# Minibinder mutations at the surface of a Synechococcus prophage protein

The target was a prophage CP4-57 regulatory family protein, or possibly one domain of it, from an unclassified Synechococcus. Its site combined a glycine-rich loop with a helical surface of hydrophobic and charged residues.

Target sequence: MLKTSQAAPLIGISQGHLKRQMDSKGGPLRHGHHYFLGPTKNSPILWDVEAVRAEFDRLGMLHRKGEQLLNDIHNAS

Starting 89-residue minibinder: SSKIVVDLNAAKSKEEALSLLREARERVKDSEELVKIIDLALEIVRRADVPIRDLGYIVYTVLEKSISEEEVEKYVIITPNGKIIIFVN

The predicted pose of the binder on its target:
Amino acid sequence: MLKTSQAAPLIGISQGHLKRQMDSKGGPLRHGHHYFLGPTKNSPILWDVEAVRAEFDRLGMLHRKGEQLLNDIHNAS
Amino acid sequence: SSKIVVDLNAAKSKEEALSLLREARERVKDSEELVKIIDLALEIVRRADVPIRDLGYIVYTVLEKSISEEEVEKYVIITPNGKIIIFVN
């Protein structure tokens, strides 16, 4: 697992963008699955880059499904 | 002031998600704009064929565009983890 400064470039987004994806910030990434916290507030956030990449890919597929559902609603009207 | 929170990822079934949305709908029934937003969420929940844990994200992808096109964006927030937050004065 990698610190935010190392993980963010490998995921292809900014450090701030990556942190905003945490569920504690309202984002889709789950504590204990995609990222892990240390025992103190000064401990670095540790990221599982492979888990994050897989989740973003999965969320991309869900986004396409949401677009299709919206199109289906518009066409049924 | 108060706020209404619908946490779709807290729902354990589609029927529970629909119930949470119906409760919120009743609390905002005097606002046509908010009722329209809730009714869209209800329709997405009815149509979506996804695991219950993904319901919130799909609702988010649809609603965030609708909310950004309306004046309600000033008092309605939808999050990627499936929370719909309505600020009521």

All structures and binding effects were computed, and none was tested experimentally. Each design was made from the running best, initially the starting sequence, and its mutations were carried forward only where stated.

## The helical surface and its borders

Against the target, the p.Arg53Glu + p.Thr61Val variant was predicted to perform worse than the running best. Binder Glu53 removed a positive charge near target Arg30 and Arg58 but found no stable partner, while binder Val61 kept target His63 and added Gly66. The loss of a backbone hydrogen bond from binder Asn81 to target Gly26 may have offset these changes.

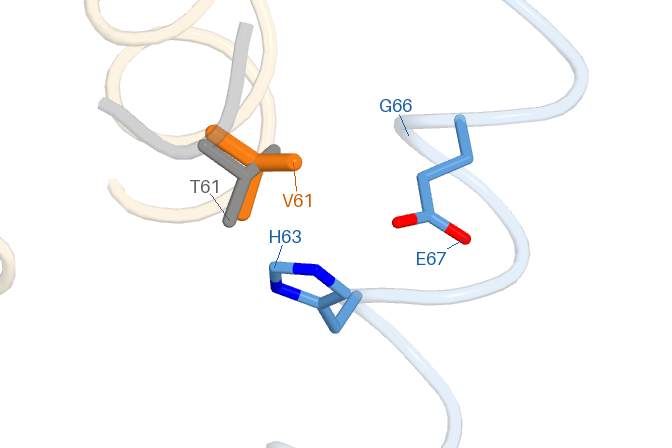
Binder p.Thr61Val is shown with the old side chain in gray, the new in orange, and target His63, Gly66 and Glu67 in blue. Only one of the repeated predictions is pictured each time, with dashes for its possible hydrogen bonds; the text follows the consensus of the predictions, so the two can differ.

In the p.Arg47Gly + p.Pro80Phe variant, modeled recognition was poorer. Binder Gly47 gave up the packing on target Ile73. Binder Phe80 still lay against target Gly27 and Pro28, but neighboring Asn81 lost its hydrogen bonds, suggesting a disturbed loop fit.

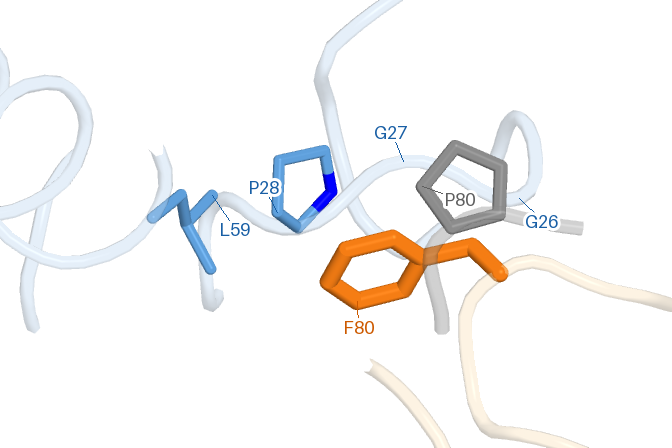
Binder p.Pro80Phe is shown with target Gly26, Gly27, Pro28 and Leu59.

The p.Ala48Asp + p.Val62Leu pair pushed predicted binding sharply downward. Binder Asp48 lost alanine's marginal contact with target Leu69, while binder Leu62 retained target Gly66 and Leu70. Binder Ile44 and Arg47 both left target Ile73, so the added charge or bulk may have shifted the helices.

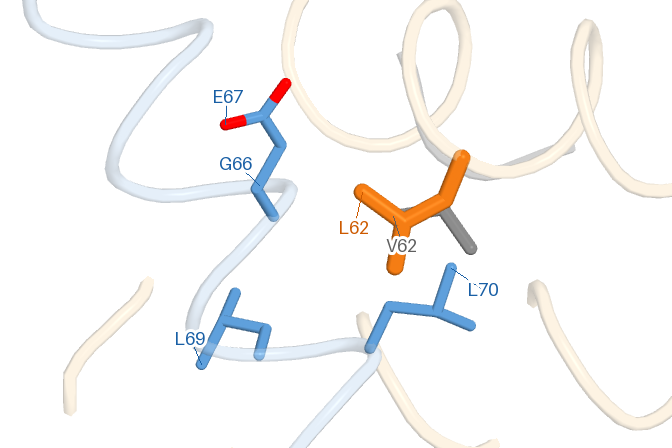
Binder p.Val62Leu appears beside target Gly66, Glu67, Leu69 and Leu70.

With p.Arg47Tyr + p.Ala48Ile on the binder, computed affinity decreased. Binder Ile48 settled against target Leu69, but binder Tyr47 only grazed that residue. Target Ile73 again lost packing from binder positions 44 and 47, a plausible cost.

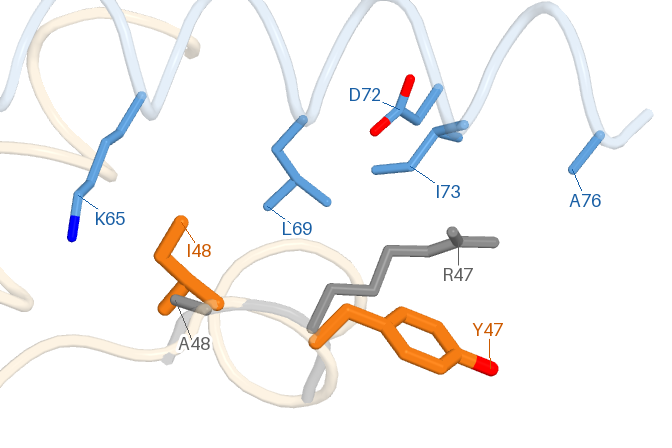
Binder p.Arg47Tyr + p.Ala48Ile is shown with target Leu69, Asp72 and Ile73.

## The glycine-rich loop and nearby helical contacts

The p.Asn9Arg + p.Thr79Tyr variant was predicted to perform better and became the running best. Binder Arg9 formed a salt bridge with target Asp23, where the shorter, neutral asparagine had made no lasting contact. Binder Tyr79 rested on target Gly26, as threonine had. The bridge offered a likely explanation, although neither mutation was tested alone.

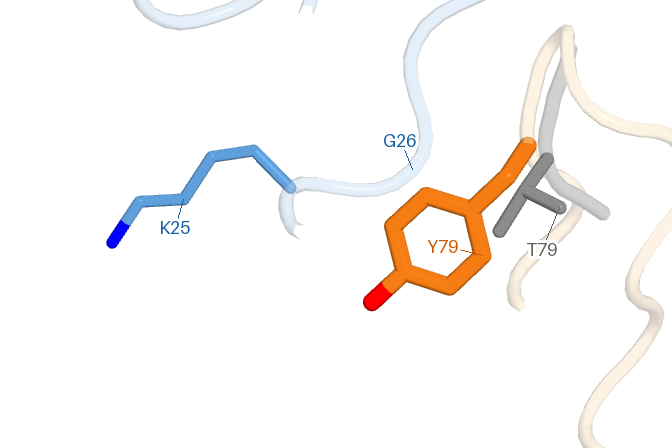
Binder p.Thr79Tyr appears beside target Lys25 and Gly26.

In the p.Arg47Leu + p.Asn81Asp variant, predicted recognition was far poorer. Binder Leu47 kept target Ile73, but binder Asp81 lost the hydrogen bonds to the backbone of target Asp23 and Gly26, and the salt bridge from binder Arg9 disappeared. Aspartate lacks asparagine's amide donor and may also have been repelled by target Asp23.

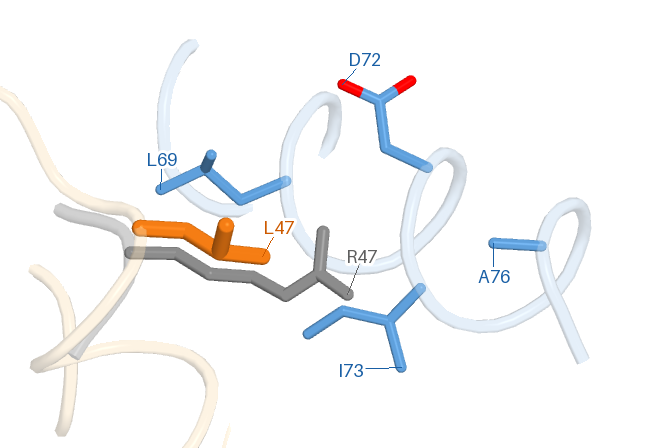
Binder p.Arg47Leu is shown with target Leu69, Asp72, Ile73 and Ala76.

The p.Arg9His + p.Arg53Glu pair left modeled binding essentially unchanged. Binder His9 exchanged the salt bridge to target Asp23 for a hydrogen bond and packed against Asp23 and Arg30. Binder Glu53 replaced a like-charge pairing with a backbone hydrogen bond to target Arg30. Gains and losses may have balanced.

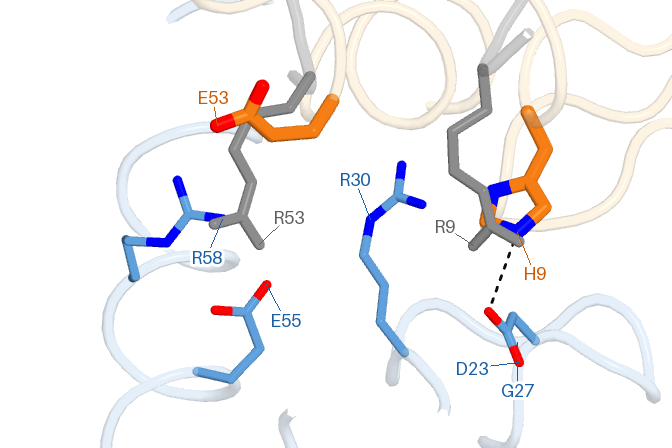
Binder p.Arg9His + p.Arg53Glu appears with target Asp23, Arg30 and Arg58.

With p.Asp54Trp + p.Asn81Ser, predicted affinity decreased greatly. Binder Trp54 lay against target Arg58 and Leu62 but could not reproduce aspartate's salt bridge to Arg58. Binder Ser81, perhaps too short, lost hold of the target loop. Either loss could have dominated.

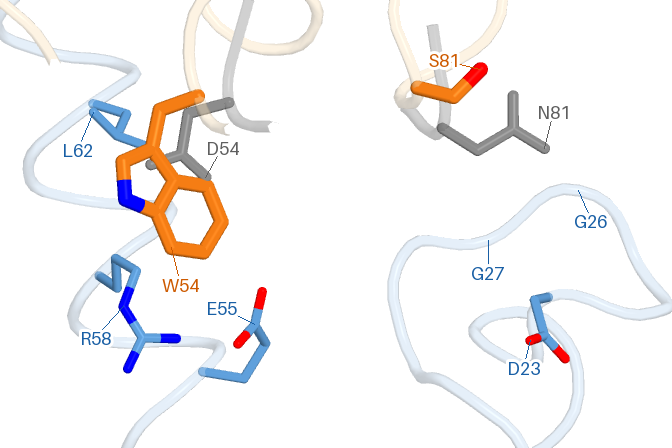
Binder p.Asp54Trp + p.Asn81Ser is shown with target Asp23, Gly26, Arg58 and Leu62.

The p.Arg47Tyr + p.Ile58His variant was predicted to perform far worse than the running best. The complex could not be modeled reliably, leaving no new contacts to interpret. Binder Ile58 had sat against target Leu62, Lys65 and Gly66, where a polar ring may have fitted poorly.

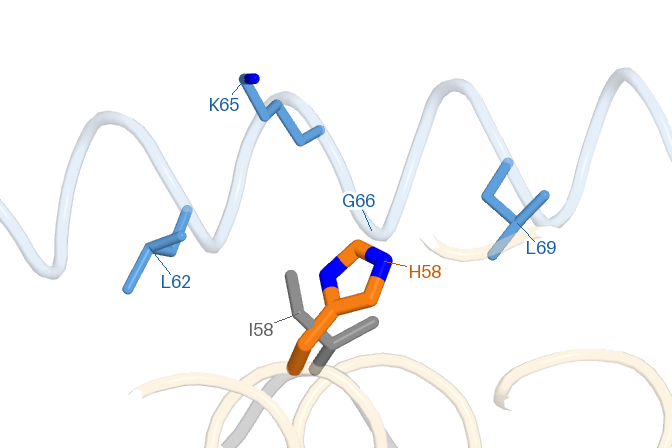
Binder p.Ile58His is drawn with target Leu62, Lys65, Gly66 and Leu69.

In the p.Arg9Lys + p.Asn81His variant, computed recognition was poorer. Despite its positive charge, binder Lys9 did not maintain the bridge to target Asp23. Binder His81 merely brushed target Gly27 and Pro28 and lacked asparagine's hydrogen bonds, suggesting that this loop required precise geometry.

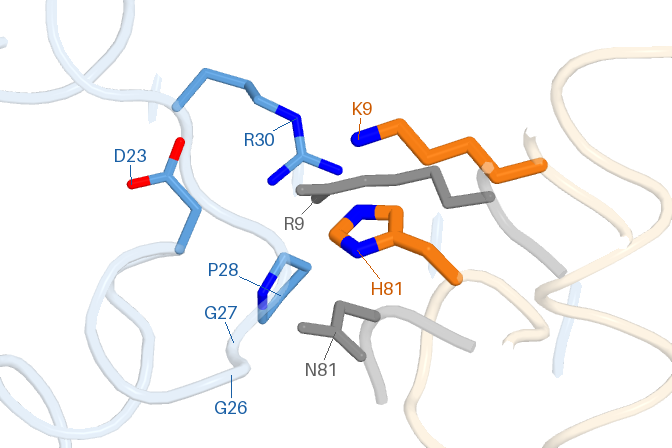
Binder p.Arg9Lys + p.Asn81His appears with target Asp23, Gly27 and Pro28.

The p.Arg9Lys + p.Asn81Phe pair pushed predicted binding downward. Binder Lys9 again lacked a stable partner. Binder Phe81 packed against target Gly27 and Pro28, but this nonpolar contact apparently did not compensate for the missing polar bonds.

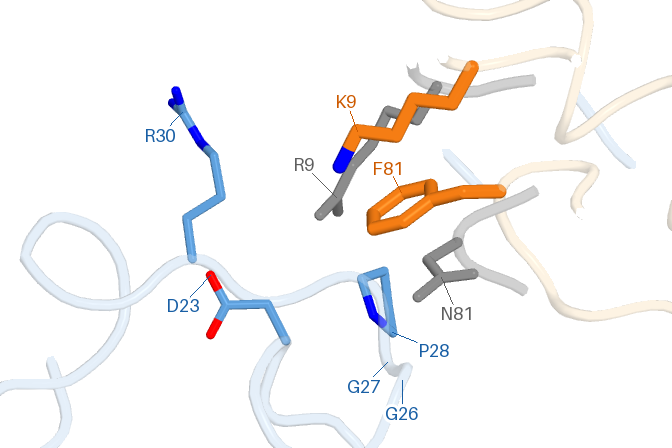
Binder p.Arg9Lys + p.Asn81Phe is shown with target Asp23, Gly27 and Pro28.

## The central helical contacts and flanking loop

With p.Thr61Val + p.Ile77Glu, modeled affinity increased, and this design became the running best. On binder helix 3, Val61 kept target His63 and added Gly66, where a methyl group may have suited the close approach better than threonine's hydroxyl. Binder strand position 77 made no lasting target contact before or after. Because p.Thr61Val had also appeared in an earlier, poorer design, the contacts alone did not explain the gain.

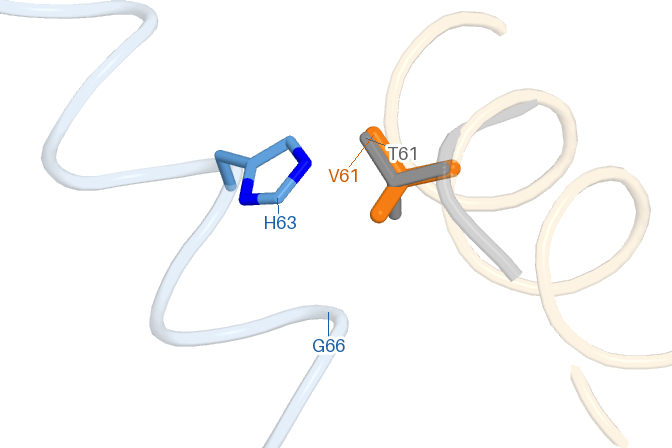
Binder p.Thr61Val appears beside target His63 and Gly66.

The p.Ile44Ala + p.Tyr57Phe variant was predicted to outperform the running best and replaced it. Binder Phe57 retained target Leu59 and Leu62 and added His63, possibly because the ring fitted this largely nonpolar patch better without a hydroxyl. Binder position 44 only skimmed target Leu69 and Ile73 with either side chain.

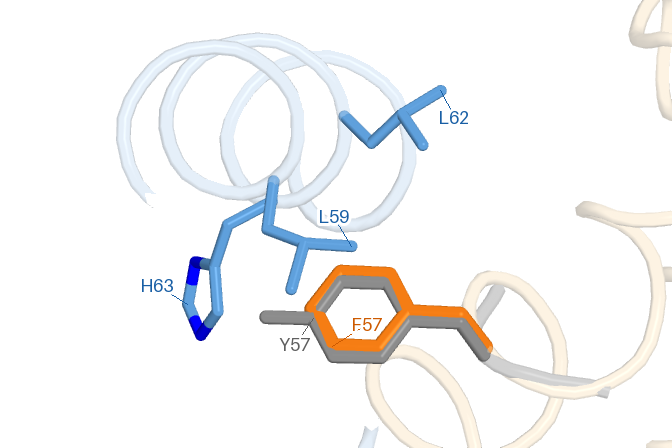
Binder p.Tyr57Phe is shown with target Leu59, Leu62 and His63.

In the p.Phe57Gln + p.Pro80Asn variant, modeled recognition was much poorer. Binder Gln57 lost target His63 and placed a polar group against the target leucines, probably a poor match. Binder Asn80 gained a backbone hydrogen bond with target Gly26, but neighboring Asn81 lost its bond to target Asp23.

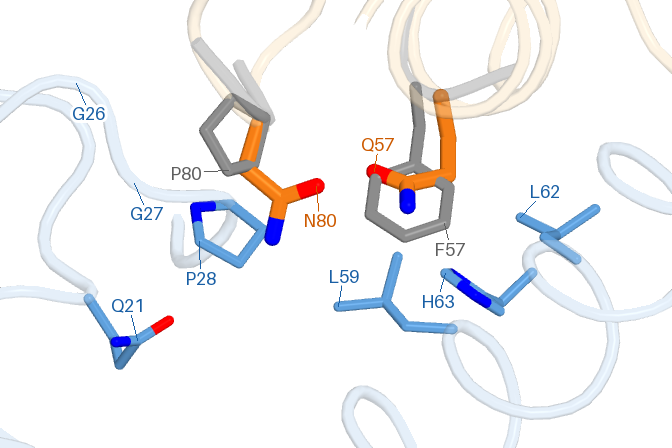
Binder p.Phe57Gln + p.Pro80Asn appears with target Gly26, Pro28, Leu59, Leu62 and His63.

The p.Ala44Ser + p.Val62Ala pair lowered predicted binding. Binder position 44 remained peripheral, whereas Ala62 scarcely reached target Leu69 and Leu70, which valine had packed against. The lost hydrophobic contact probably outweighed a restored salt bridge between binder Lys65 and target Glu67.

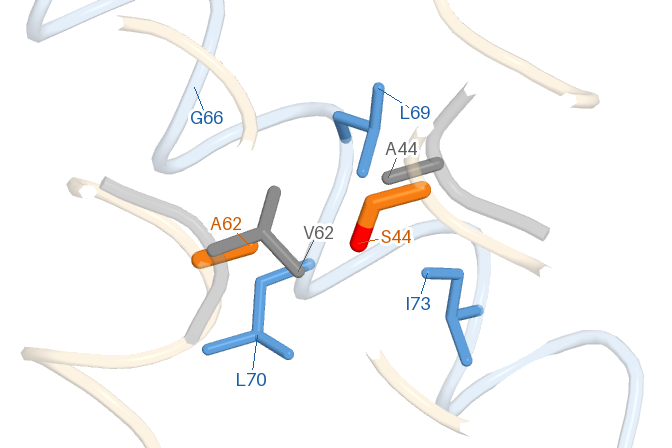
Binder p.Ala44Ser + p.Val62Ala is shown with target Gly66, Leu69, Leu70 and Ile73.

With p.Arg47Met + p.Pro80Asn, computed affinity decreased. Binder Met47 kept target Leu69 and Ile73 and added Asp72, while binder Asn80 hydrogen-bonded to target Gln21 and Gly26. Binder Asn81 again lost its bond to target Asp23, suggesting that the rigid proline had helped position it.

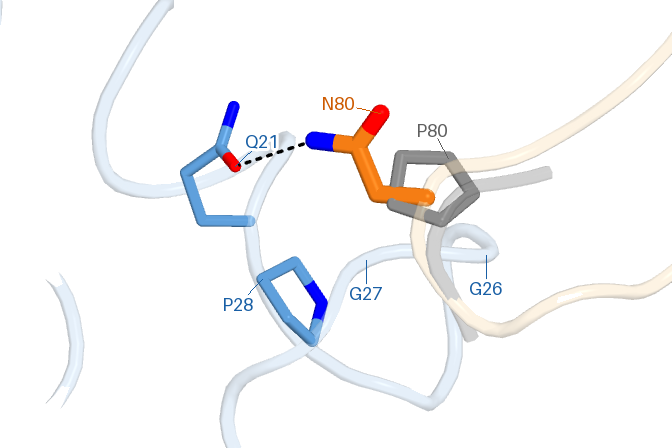
Binder p.Pro80Asn appears beside target Gln21, Gly26, Gly27 and Pro28.

## The whole interface

The best design carried p.Asn9Arg + p.Ile44Ala + p.Tyr57Phe + p.Thr61Val + p.Ile77Glu + p.Thr79Tyr. It was predicted to bind far better than the start, with a confidently modeled interface.

Final sequence: SSKIVVDLRAAKSKEEALSLLREARERVKDSEELVKIIDLALEAVRRADVPIRDLGFIVYVVLEKSISEEEVEKYVEIYPNGKIIIFVN

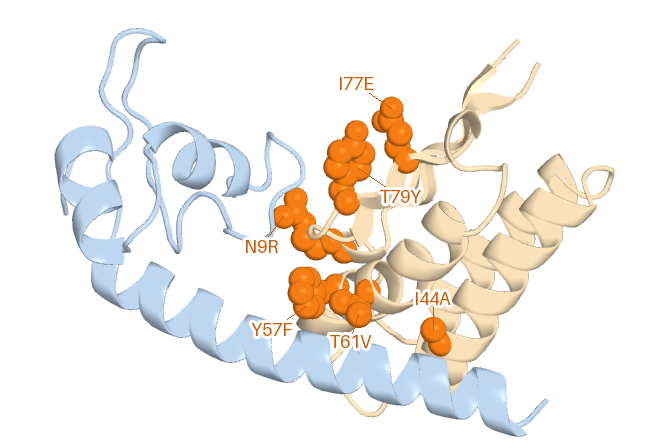
The final complex is shown with the target in pale blue, the binder in pale orange, and side chains differing from the start as orange spheres.

Along the target's helical surface, the predictions favored nonpolar binder residues of fitting size: Phe57, Ile58, Val61 and Val62. Around them, binder Asp54 paired with target Arg58, and binder Leu40, Glu43 and Arg47 covered target Ile73. At the target loop, they favored binder Pro80 and Asn81, with Tyr79 alongside, and a partner for target Asp23 at binder position 9, either arginine or possibly histidine.

Because mutations came in pairs, the changes to avoid remained inferences. The predictions disfavored designs that replaced binder Arg47, Asp54, Pro80 or Asn81, put lysine at position 9, introduced glutamine at 57 or histidine at 58, or made Val62 larger or smaller.